Minibinder design against an Ammoniphilus dockerin domain-containing protein

The target was a dockerin domain-containing protein from Ammoniphilus sp. CFH 90114.

Target sequence: MEQALLTVRFKVLDSASGEVSITPEEGKIRLANSHNQPIPIEISPYRFTVVASETVTGSVYLPSTHHLKNLSQFSVKMYHENGSLVGETTTNEKGQYNLRAPMNGSYTVEAWREGYKKAQASVNTKETKVAPGMVVYVGDFNEDDKINTEDIVKIARSFEKSPLNELSIFDVDANGQIDLYDVVAVARNFLK

Starting binder sequence: QINFNFSFSEEGIEELRKLVRKIATKKGYPEDVIEGLIKIYVKLVKALKDEEDLFQLQLNYLAQ

Modelled complex:
Amino acid sequence: MEQALLTVRFKVLDSASGEVSITPEEGKIRLANSHNQPIPIEISPYRFTVVASETVTGSVYLPSTHHLKNLSQFSVKMYHENGSLVGETTTNEKGQYNLRAPMNGSYTVEAWREGYKKAQASVNTKETKVAPGMVVYVGDFNEDDKINTEDIVKIARSFEKSPLNELSIFDVDANGQIDLYDVVAVARNFLK
Amino acid sequence: QINFNFSFSEEGIEELRKLVRKIATKKGYPEDVIEGLIKIYVKLVKALKDEEDLFQLQLNYLAQ
């Protein structure tokens, strides 16, 4: 049974691309048994290909019936079509983001913020480096990826009460109160 | 199936309050939630006066 004697870790730089060969230097590797006798070795290069990275950009938007001044803090995750996470970031105040990803790939981008239904879009970076815009819908307070009456029920206990011990996800326009605007914004997003 | 006839009279609003309380009590919600829901739906019917189908949808989903 083969076992590793040594693990070497490398970080691939963003500008790196092409074939890479890692080969131990001949004559610099010696193995010996417990009696200090040489053990025969075979040296084989390890080869792999690095795909250069590129910037992918995109935006999240609110529906026209929902106004929020600051669209930051949406978590944006990018997945390769094989399911692996290749990058993640957050949006700026305008809802814009950028990510580094291997060139010429097919990706799914997923945006989420507490209180919002998860949104996603696909981008093929052979065709474009700009992901489709994602409309994000507030009102998923129980994180079941649905916006329905159960979310209105969660607001009910706090409605028009002093909101004020913490940031409240029910204050969807960030005006410092849990009021009618918040309920209407959620109600307009039912079934989205 | 719950149907609400849109009315903004005091009698219509009181009928809505009773309807929401009946639904929420049947669902077993605690009183502080019921009071909040009554406030919400009374204000929501006014805010959605030009979108009666949307309000009816919200009310039907509460009853489910």
């Amino acid at each position: 049974m083969e076992q590793a004697l040594l693990t070497v870790r490398f970080k691939v730089l963003d500008s790196a691309s092409g074939e890479v060969s890692i080969t131990p230097e001949e004559g610099k590797i010696r193995l010996a048994n417990s009696h200090n006798q040489p053990i025969p070795i075979e040296i084989s290069p390890y080869r792999f290909t690095v795909v250069a990275s590129e910037t992918v950009t995109g935006s999240v938007y609110l529906p026209s019936t929902h106004h929020l001044k600051n669209l930051s803090q949406f978590s944006v995750k990018m997945y390769h079509e094989n399911g692996s996470l290749v990058g993640e970031t957050t949006t700026n105040e305008k809802g814009q983001y950028n990510l580094r990803a291997p060139m010429n790939g097919s990706y799914t981008v997923e945006a989420w913020r507490e209180g919002y239904k998860k949104a996603q879009a696909s981008v093929n970076t052979k065709e474009t480096k700009v992901a489709p815009g994602m409309v994000v819908y507030v009102g998923d307070f129980n994180e079941d990826d649905k916006i329905n009456t159960e979310d209105i029920v969660k607001i009910a206990r706090s409605f028009e009460k002093s909101p004020l011990n913490e940031l409240s996800i029910f204050d969807v326009d960030a005006n410092g109160q849990i009021d009618l605007y918040d309920v209407v914004a959620v109600a307009r997003n039912f079934l989205k | 199936q719950i149907n609400f006839n849109f009315s903004f009279s005091e009698e219509g609003i009181e009928e809505l309050r009773k309807l929401v309380r009946k639904i929420a009590t049947k669902k077993g919600y605690p009183e502080d939630v019921i009071e909040g829901l009554i406030k919400i739906y009374v204000k929501l019917v006014k805010a959605l006066k030009d979108e009666e189908d949307l309000f009816q949808l919200q009310l039907n989903y509460l009853a489910q």

All structures and changes in binding described here were computed predictions, and none was confirmed by measurement.

Trial 1 combined I40F and L54W and was computed to be unfavorable relative to the starting design, which remained the parent. Ile40, in the binder's second helix, had packed against the target's Ile152, Ala156, Phe159 and Val183, while Leu54, in the third helix, had rested on target Arg188. The variant could not be placed reliably on the target. Aromatic rings may have been too bulky here, although either replacement could have been responsible.

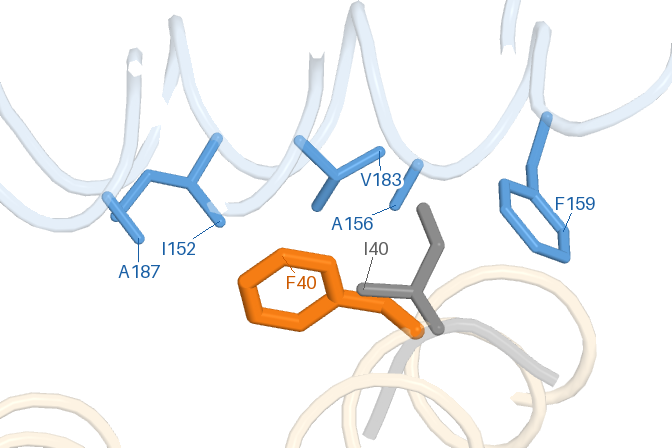
I40F is shown with target Ile152, Ala156, Phe159, Val183 and Ala187, with the old side chain gray, the new one orange and the target's residues blue. These views use one predicted model apiece and draw its polar contacts as dashes; only those that persist from model to model count as bonds in the text.

In trial 2, K39R and L48Y gave a predicted gain and were carried forward. Lys39, in the second helix, had only packed against target Phe159. Arginine kept that contact and added a hydrogen bond to the Phe159 backbone and a salt bridge with target Glu160, as its broad, charged guanidinium group is suited to do. Loop residue 48 only grazed the target as either leucine or tyrosine. The new polar contacts were a plausible, though not isolated, source of the gain, which came despite Leu44 losing its packing on target Val184 and Gln58 its contacts with target Ala187.

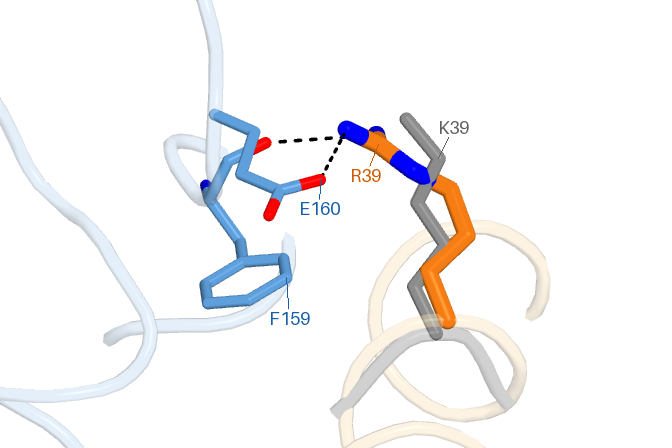
K39R is shown with target Phe159 and Glu160.

Trial 3 tested L44V alone, and the calculation disfavored it. In the parent, Leu44 of the second helix had lightly brushed target Leu180, Val183 and Val184. With the shorter valine, no dependable binding mode emerged. Such faint contacts did little to explain the result.

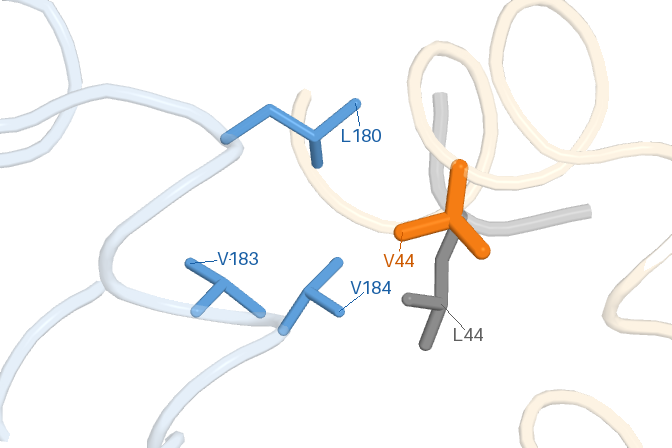
L44V is shown with target Leu180, Val183 and Val184.

D32E, V33T and R39E, made together in trial 4, produced a large predicted loss. Asp32 and Val33, early in the second helix, had both packed against target Arg157, and Asp32 had formed a salt bridge with it. The position of the variant on the target was uncertain. R39E put a negative charge where arginine had paired with target Glu160, so repulsion was a likely contributor, but the longer acid at 32 and the polar threonine at 33 may also have mattered.

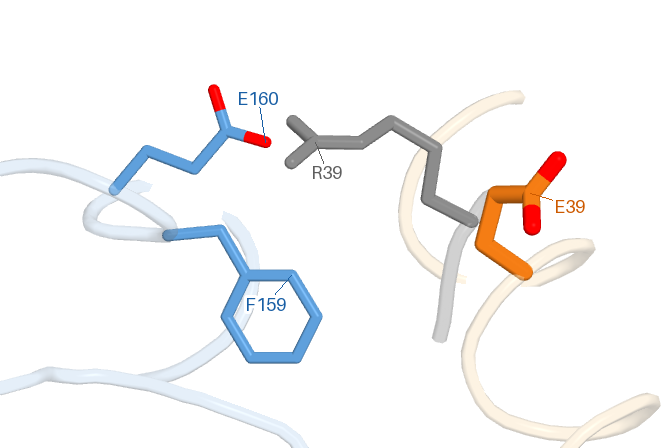
R39E is shown with target Phe159 and Glu160.

Trial 5 introduced Q58M and L62F in the third helix, and this variant was superior by the score, becoming the parent. Gln58 had packed against target Phe190, whereas Met58 lay on Ala187, a small nonpolar residue well matched to a flexible hydrophobic side chain. Phe62 kept leucine's packing on target Thr149 and added a backbone hydrogen bond to it. Elsewhere, Tyr48 settled onto target Leu180 and Val184, Leu54 reached Val184, and Lys43 lost touch with Leu180. The benefit may therefore have come from a wider adjustment of the interface.

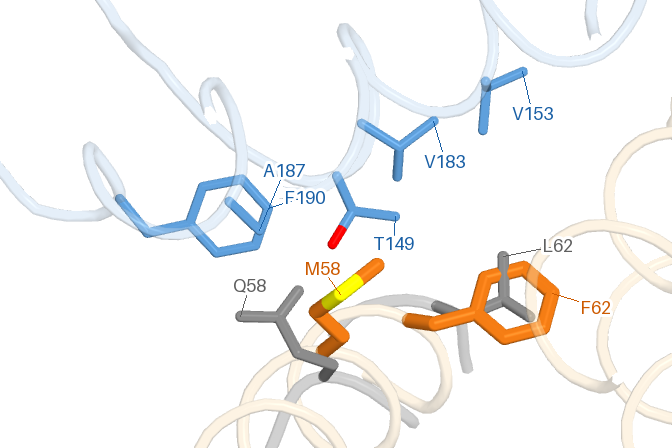
Q58M and L62F are shown with target Thr149, Val153, Val183, Ala187 and Phe190.

In trial 6, Y48I was predicted to weaken binding. The parent's Tyr48 reached from its loop to target Leu180 and Val184, but isoleucine made no lasting contact with the target. Because this was the only replacement, it suggested that hydrophobic character was not enough here and that the reach and broad face of the ring mattered.

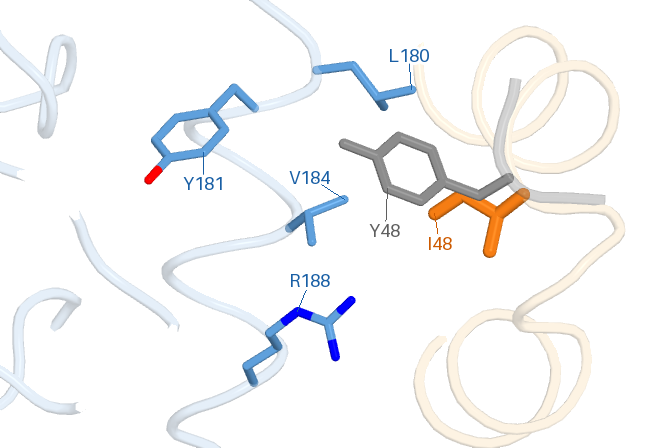
Y48I is shown with target Leu180, Tyr181, Val184 and Arg188.

Trial 7 paired L54M with Y61W and was inferior by the score. Both third-helix positions kept their partners on the target: Val184, Ala187 and Arg188 for residue 54, and Phe190 and Leu191 for residue 61. However, Leu57 lost its packing on target Phe190, and Phe62 lost its backbone hydrogen bond to Thr149. The larger tryptophan may have displaced the end of the helix, though an effect of the methionine could not be excluded.

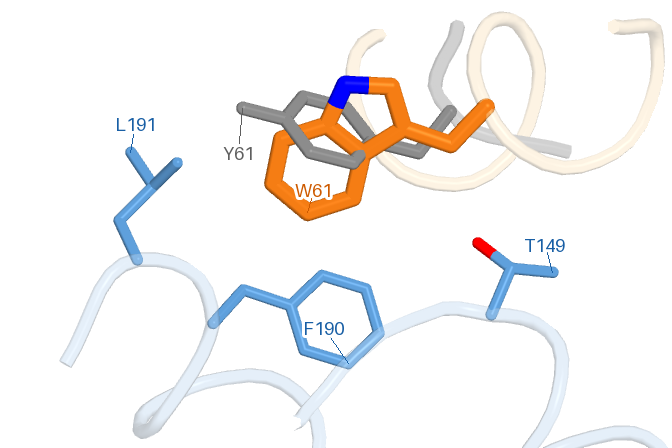
Y61W is shown with target Thr149, Phe190 and Leu191.

Trial 8 returned to L44V, which this time was favored by the calculation and was kept. Valine packed against target Leu180 just as leucine had. Lys43 regained its own contact with Leu180, while Tyr61 lost its contact with target Leu191. The parent now differed from that of trial 3 by Met58 and Phe62, and had Tyr48 seated on Leu180 and Val184. A smaller residue at 44 may have fitted that arrangement better, although the contacts did not fully account for the reversal.

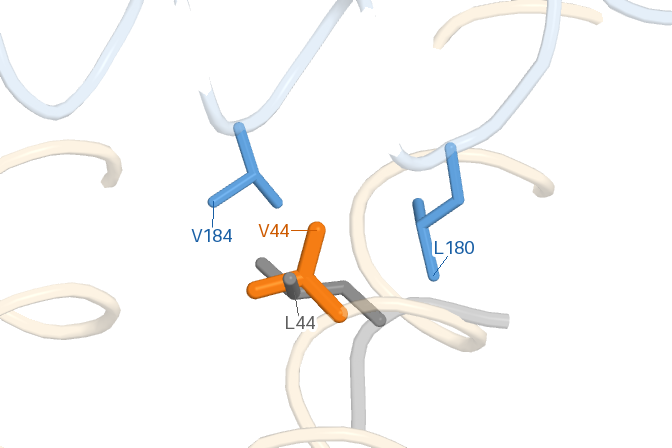
L44V is shown with target Leu180 and Val184.

The replacements in trial 9 were L37F, Y48K and L54D, and they were computed to be strongly unfavorable. Leu37, in the second helix, had packed against target Val153 and Ala156, Tyr48 against Leu180 and Val184, and Leu54 against Val184, Ala187 and Arg188. No credible complex was obtained. Placing charges over a largely nonpolar surface was probably costly, even with Arg188 near the new aspartate, and the ring at 37 may have added crowding.

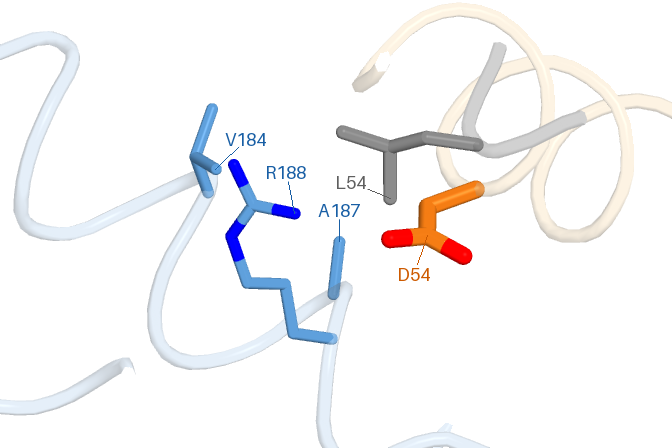
L54D is shown with target Val184, Ala187 and Arg188, with the variant laid onto the parent's pose.

With K43M and L54R, trial 10 gave a large predicted loss. Lys43, in the second helix, had done two jobs, packing against target Phe159, Glu160 and Leu180 and forming a salt bridge with Glu160. Methionine could mimic its hydrocarbon stem but not its charge. Arginine at 54 brought a positive charge to a site beside target Arg188. Either could explain why the model found no settled placement for the binder.

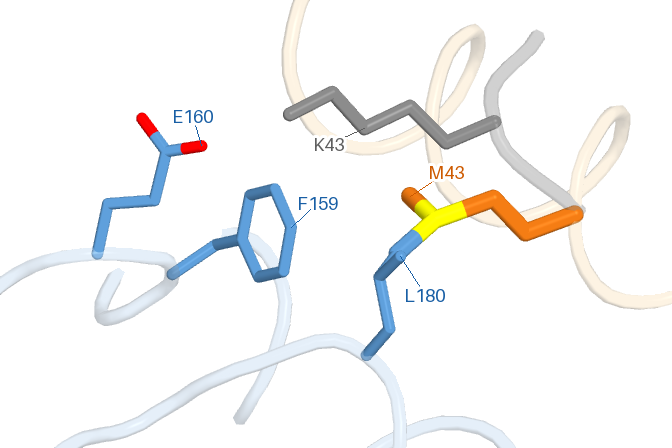
K43M is shown with target Phe159, Glu160 and Leu180.

Trial 11 combined V33W and I40L, which the calculation heavily disfavored. Val33 had lain against target Arg157, and Ile40 against Ala156, Phe159 and Val183. The variant's binding mode was unresolved. Tryptophan is far larger than valine, and leucine branches at a different carbon from isoleucine, so a poor steric fit was possible at either site. The trial did not show whether leucine alone would be tolerated.

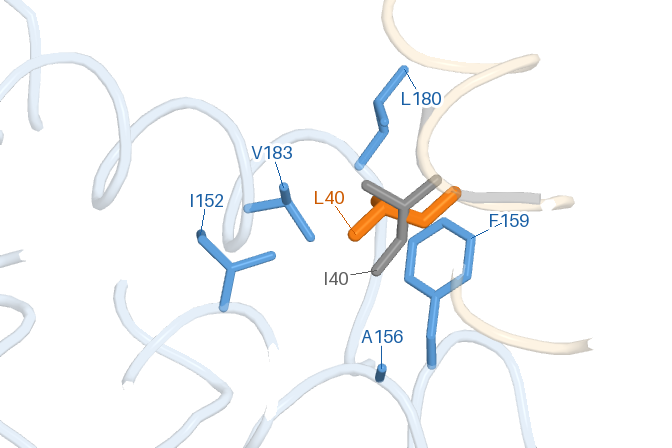
I40L is shown with target Ile152, Ala156, Phe159, Leu180 and Val183, with the variant laid onto the parent's pose.

In trial 12, Y41N, K43I and L57F were predicted to weaken binding greatly. Tyr41, in the second helix, had only skimmed target Thr149, and Leu57, in the third, had packed against Phe190. Isoleucine at 43 removed the charge that paired with target Glu160. The complex could not be modelled with confidence, leaving the lost salt bridge, the extra bulk at 57 and a possible disturbance of the binder's own fold by Asn41 as candidate causes.

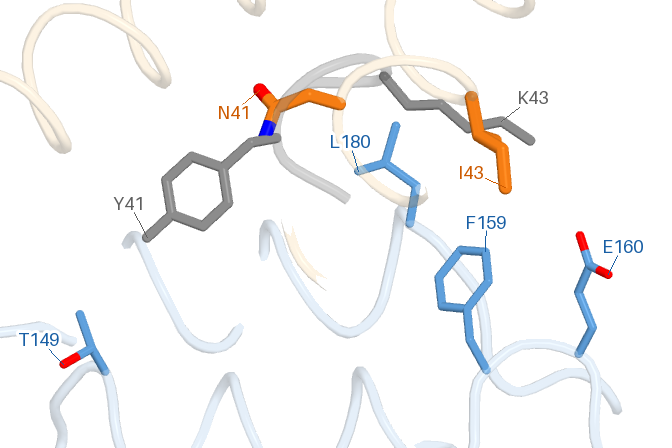
K43I and Y41N are shown with target Thr149, Phe159, Glu160 and Leu180.

G36Y, R39I and L54E made up trial 13, and the variant was far inferior by the score. Gly36, in the second helix, had sat just within reach of target Ala156 and Phe159, perhaps leaving little room for a ring. Isoleucine could supply neither Arg39's hydrogen bond to the target's Phe159 backbone nor its salt bridge with Glu160. Glutamate put a charge where Leu54 had covered target Val184 and Ala187. No reliable arrangement was found, and the three effects could not be separated.

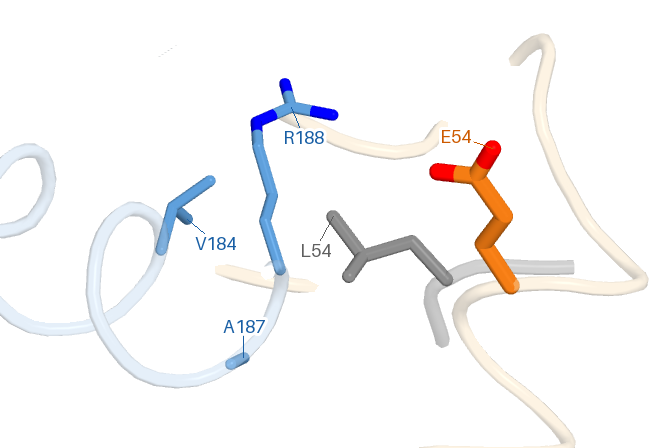
L54E is shown with target Val184, Ala187 and Arg188, with the variant laid onto the parent's pose.

Trial 14 brought together K46L, E52P and Y61L, a set that was computed to be favorable and entered the parent. Residue 46, in the second helix, and residue 52, at the start of the third, had no persistent target contact before or after. Tyr61 had packed against target Asn148 and Phe190, and leucine kept only Phe190. The contacts thus did not explain the gain. Proline is often well accommodated at the start of a helix, so an effect on the binder's own shape was one possibility.

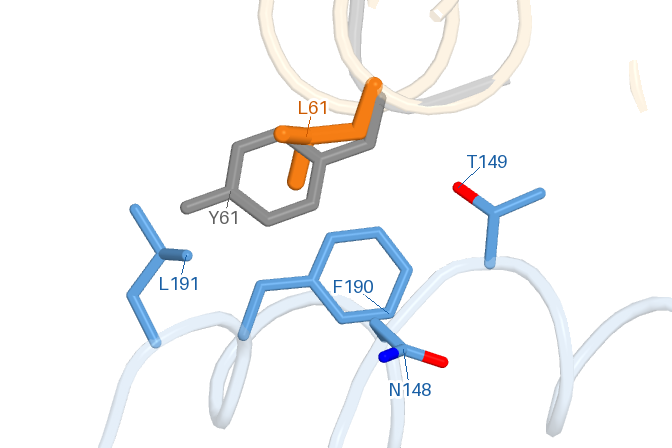
Y61L is shown with target Asn148, Thr149, Phe190 and Leu191.

P30D, in trial 15, was computed to be about neutral and was not kept. Pro30, in the loop before the second helix, had made only glancing contact with target Arg157. Aspartate formed a salt bridge with that arginine, but Asp32 stopped packing against it. Since Asp32 already offered Arg157 a charged partner, a second acid may have been largely redundant.

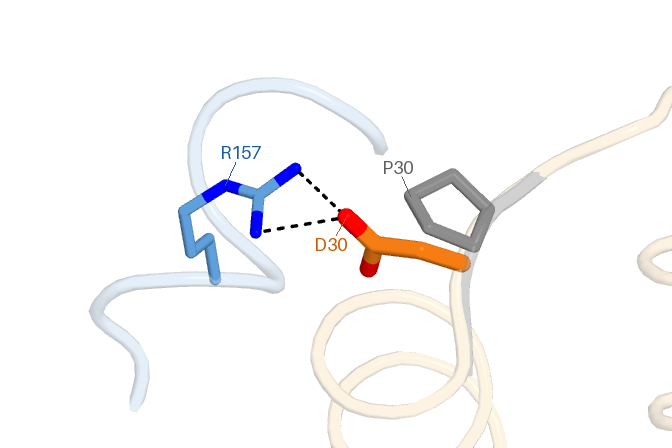
P30D is shown with target Arg157.

Trial 16 tested I40E with A47L, and the outcome was a large predicted loss. Ile40 had occupied the nonpolar patch formed by target Ile152, Ala156, Phe159 and Val183, while Ala47, in the same helix, had been at the fringe of target Leu180. The variant had no well-defined position on the target. The cost of burying a carboxylate in that patch was the likeliest explanation, although the larger residue at 47 could have contributed.

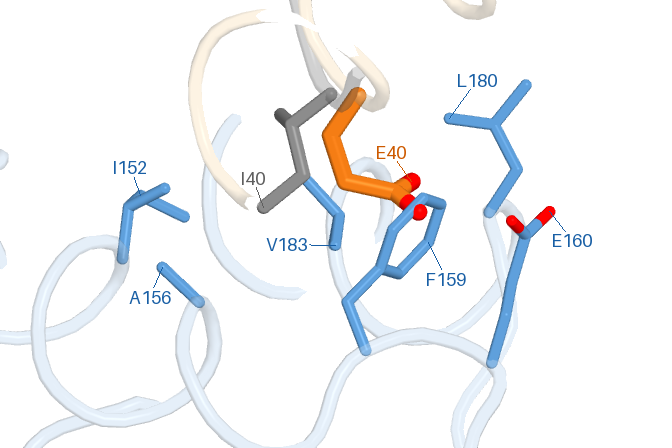
I40E is shown with target Ile152, Ala156, Phe159, Glu160, Leu180 and Val183, with the variant laid onto the parent's pose.

In trial 17, the single replacement L54Y was strongly disfavored by the calculation. Leucine had packed against target Val184, Ala187 and Arg188, whereas tyrosine retained only Arg188. The long, flat ring apparently could not settle onto the two small nonpolar residues as leucine had. Unlike the earlier trials involving position 54, this one tied the predicted loss to that position alone.

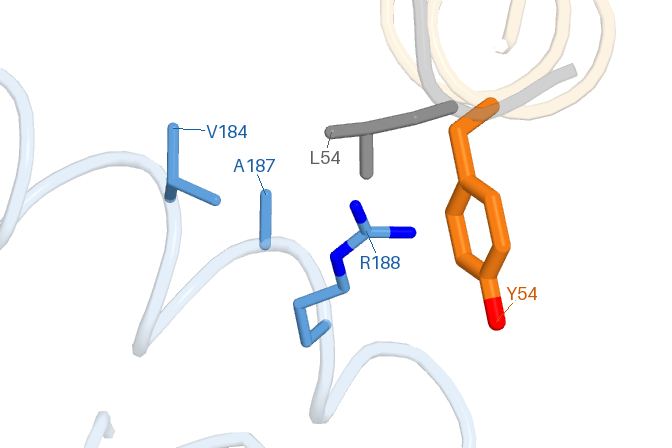
L54Y is shown with target Val184, Ala187 and Arg188.

Trial 18 reversed two charges with K43E and E51K, and was predicted to weaken binding sharply. In the parent, Lys43 formed a salt bridge with target Glu160, and loop residue Glu51 formed one with target Arg188. The variant yielded no trustworthy complex. Each replacement turned an attractive pair into a pair of like charges, so repulsion was the probable cause, though the share of each was unknown.

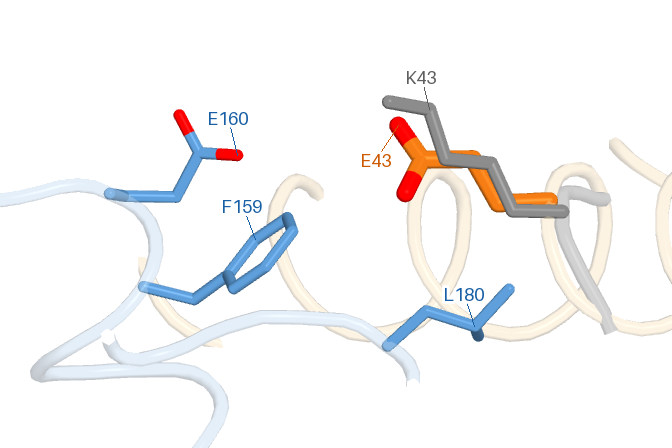
K43E is shown with target Phe159, Glu160 and Leu180.

The best design overall came from trial 14 and carried K39R, L44V, K46L, L48Y, E52P, Q58M, Y61L and L62F. It was far superior to the starting design by the score, and its interface was predicted with confidence.

Final binder sequence: QINFNFSFSEEGIEELRKLVRKIATKKGYPEDVIEGLIRIYVKVVLAYKDEPDLFQLMLNLFAQ

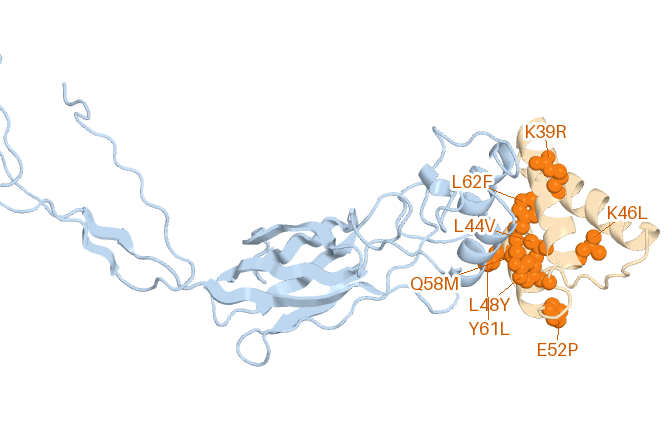
The whole final complex is shown with the target pale blue, the binder pale orange and the side chains that differ from the start as orange spheres.

Taken together, the predictions favored a mostly aliphatic binding face with matched charges around it. Binder Leu37 and Ile40 covered target Ile152, Val153, Ala156, Phe159 and Val183, and Leu54 covered Val184 and Ala187. Leu57, Met58 and Leu61 gathered around target Phe190. Aromatic residues sat toward the edges, with Tyr29 on target Val153, Tyr48 on Leu180 and Val184, and Phe62 on Thr149. Among the charges, the favored designs kept Arg39 and Lys43 opposite target Glu160, Asp32 opposite Arg157, and Glu51 opposite Arg188.

The calculations argued against tyrosine at 54 and isoleucine at 48 most directly. On the weaker evidence of combined replacements, they also disfavored rings or charges at 40 and 54, bulky residues at 33 and 36, and removal or reversal of the charges facing Glu160 and Arg188. A second acid beside Arg157 brought no clear predicted benefit, and valine at 44 was favored only once Met58 and Phe62 were in place.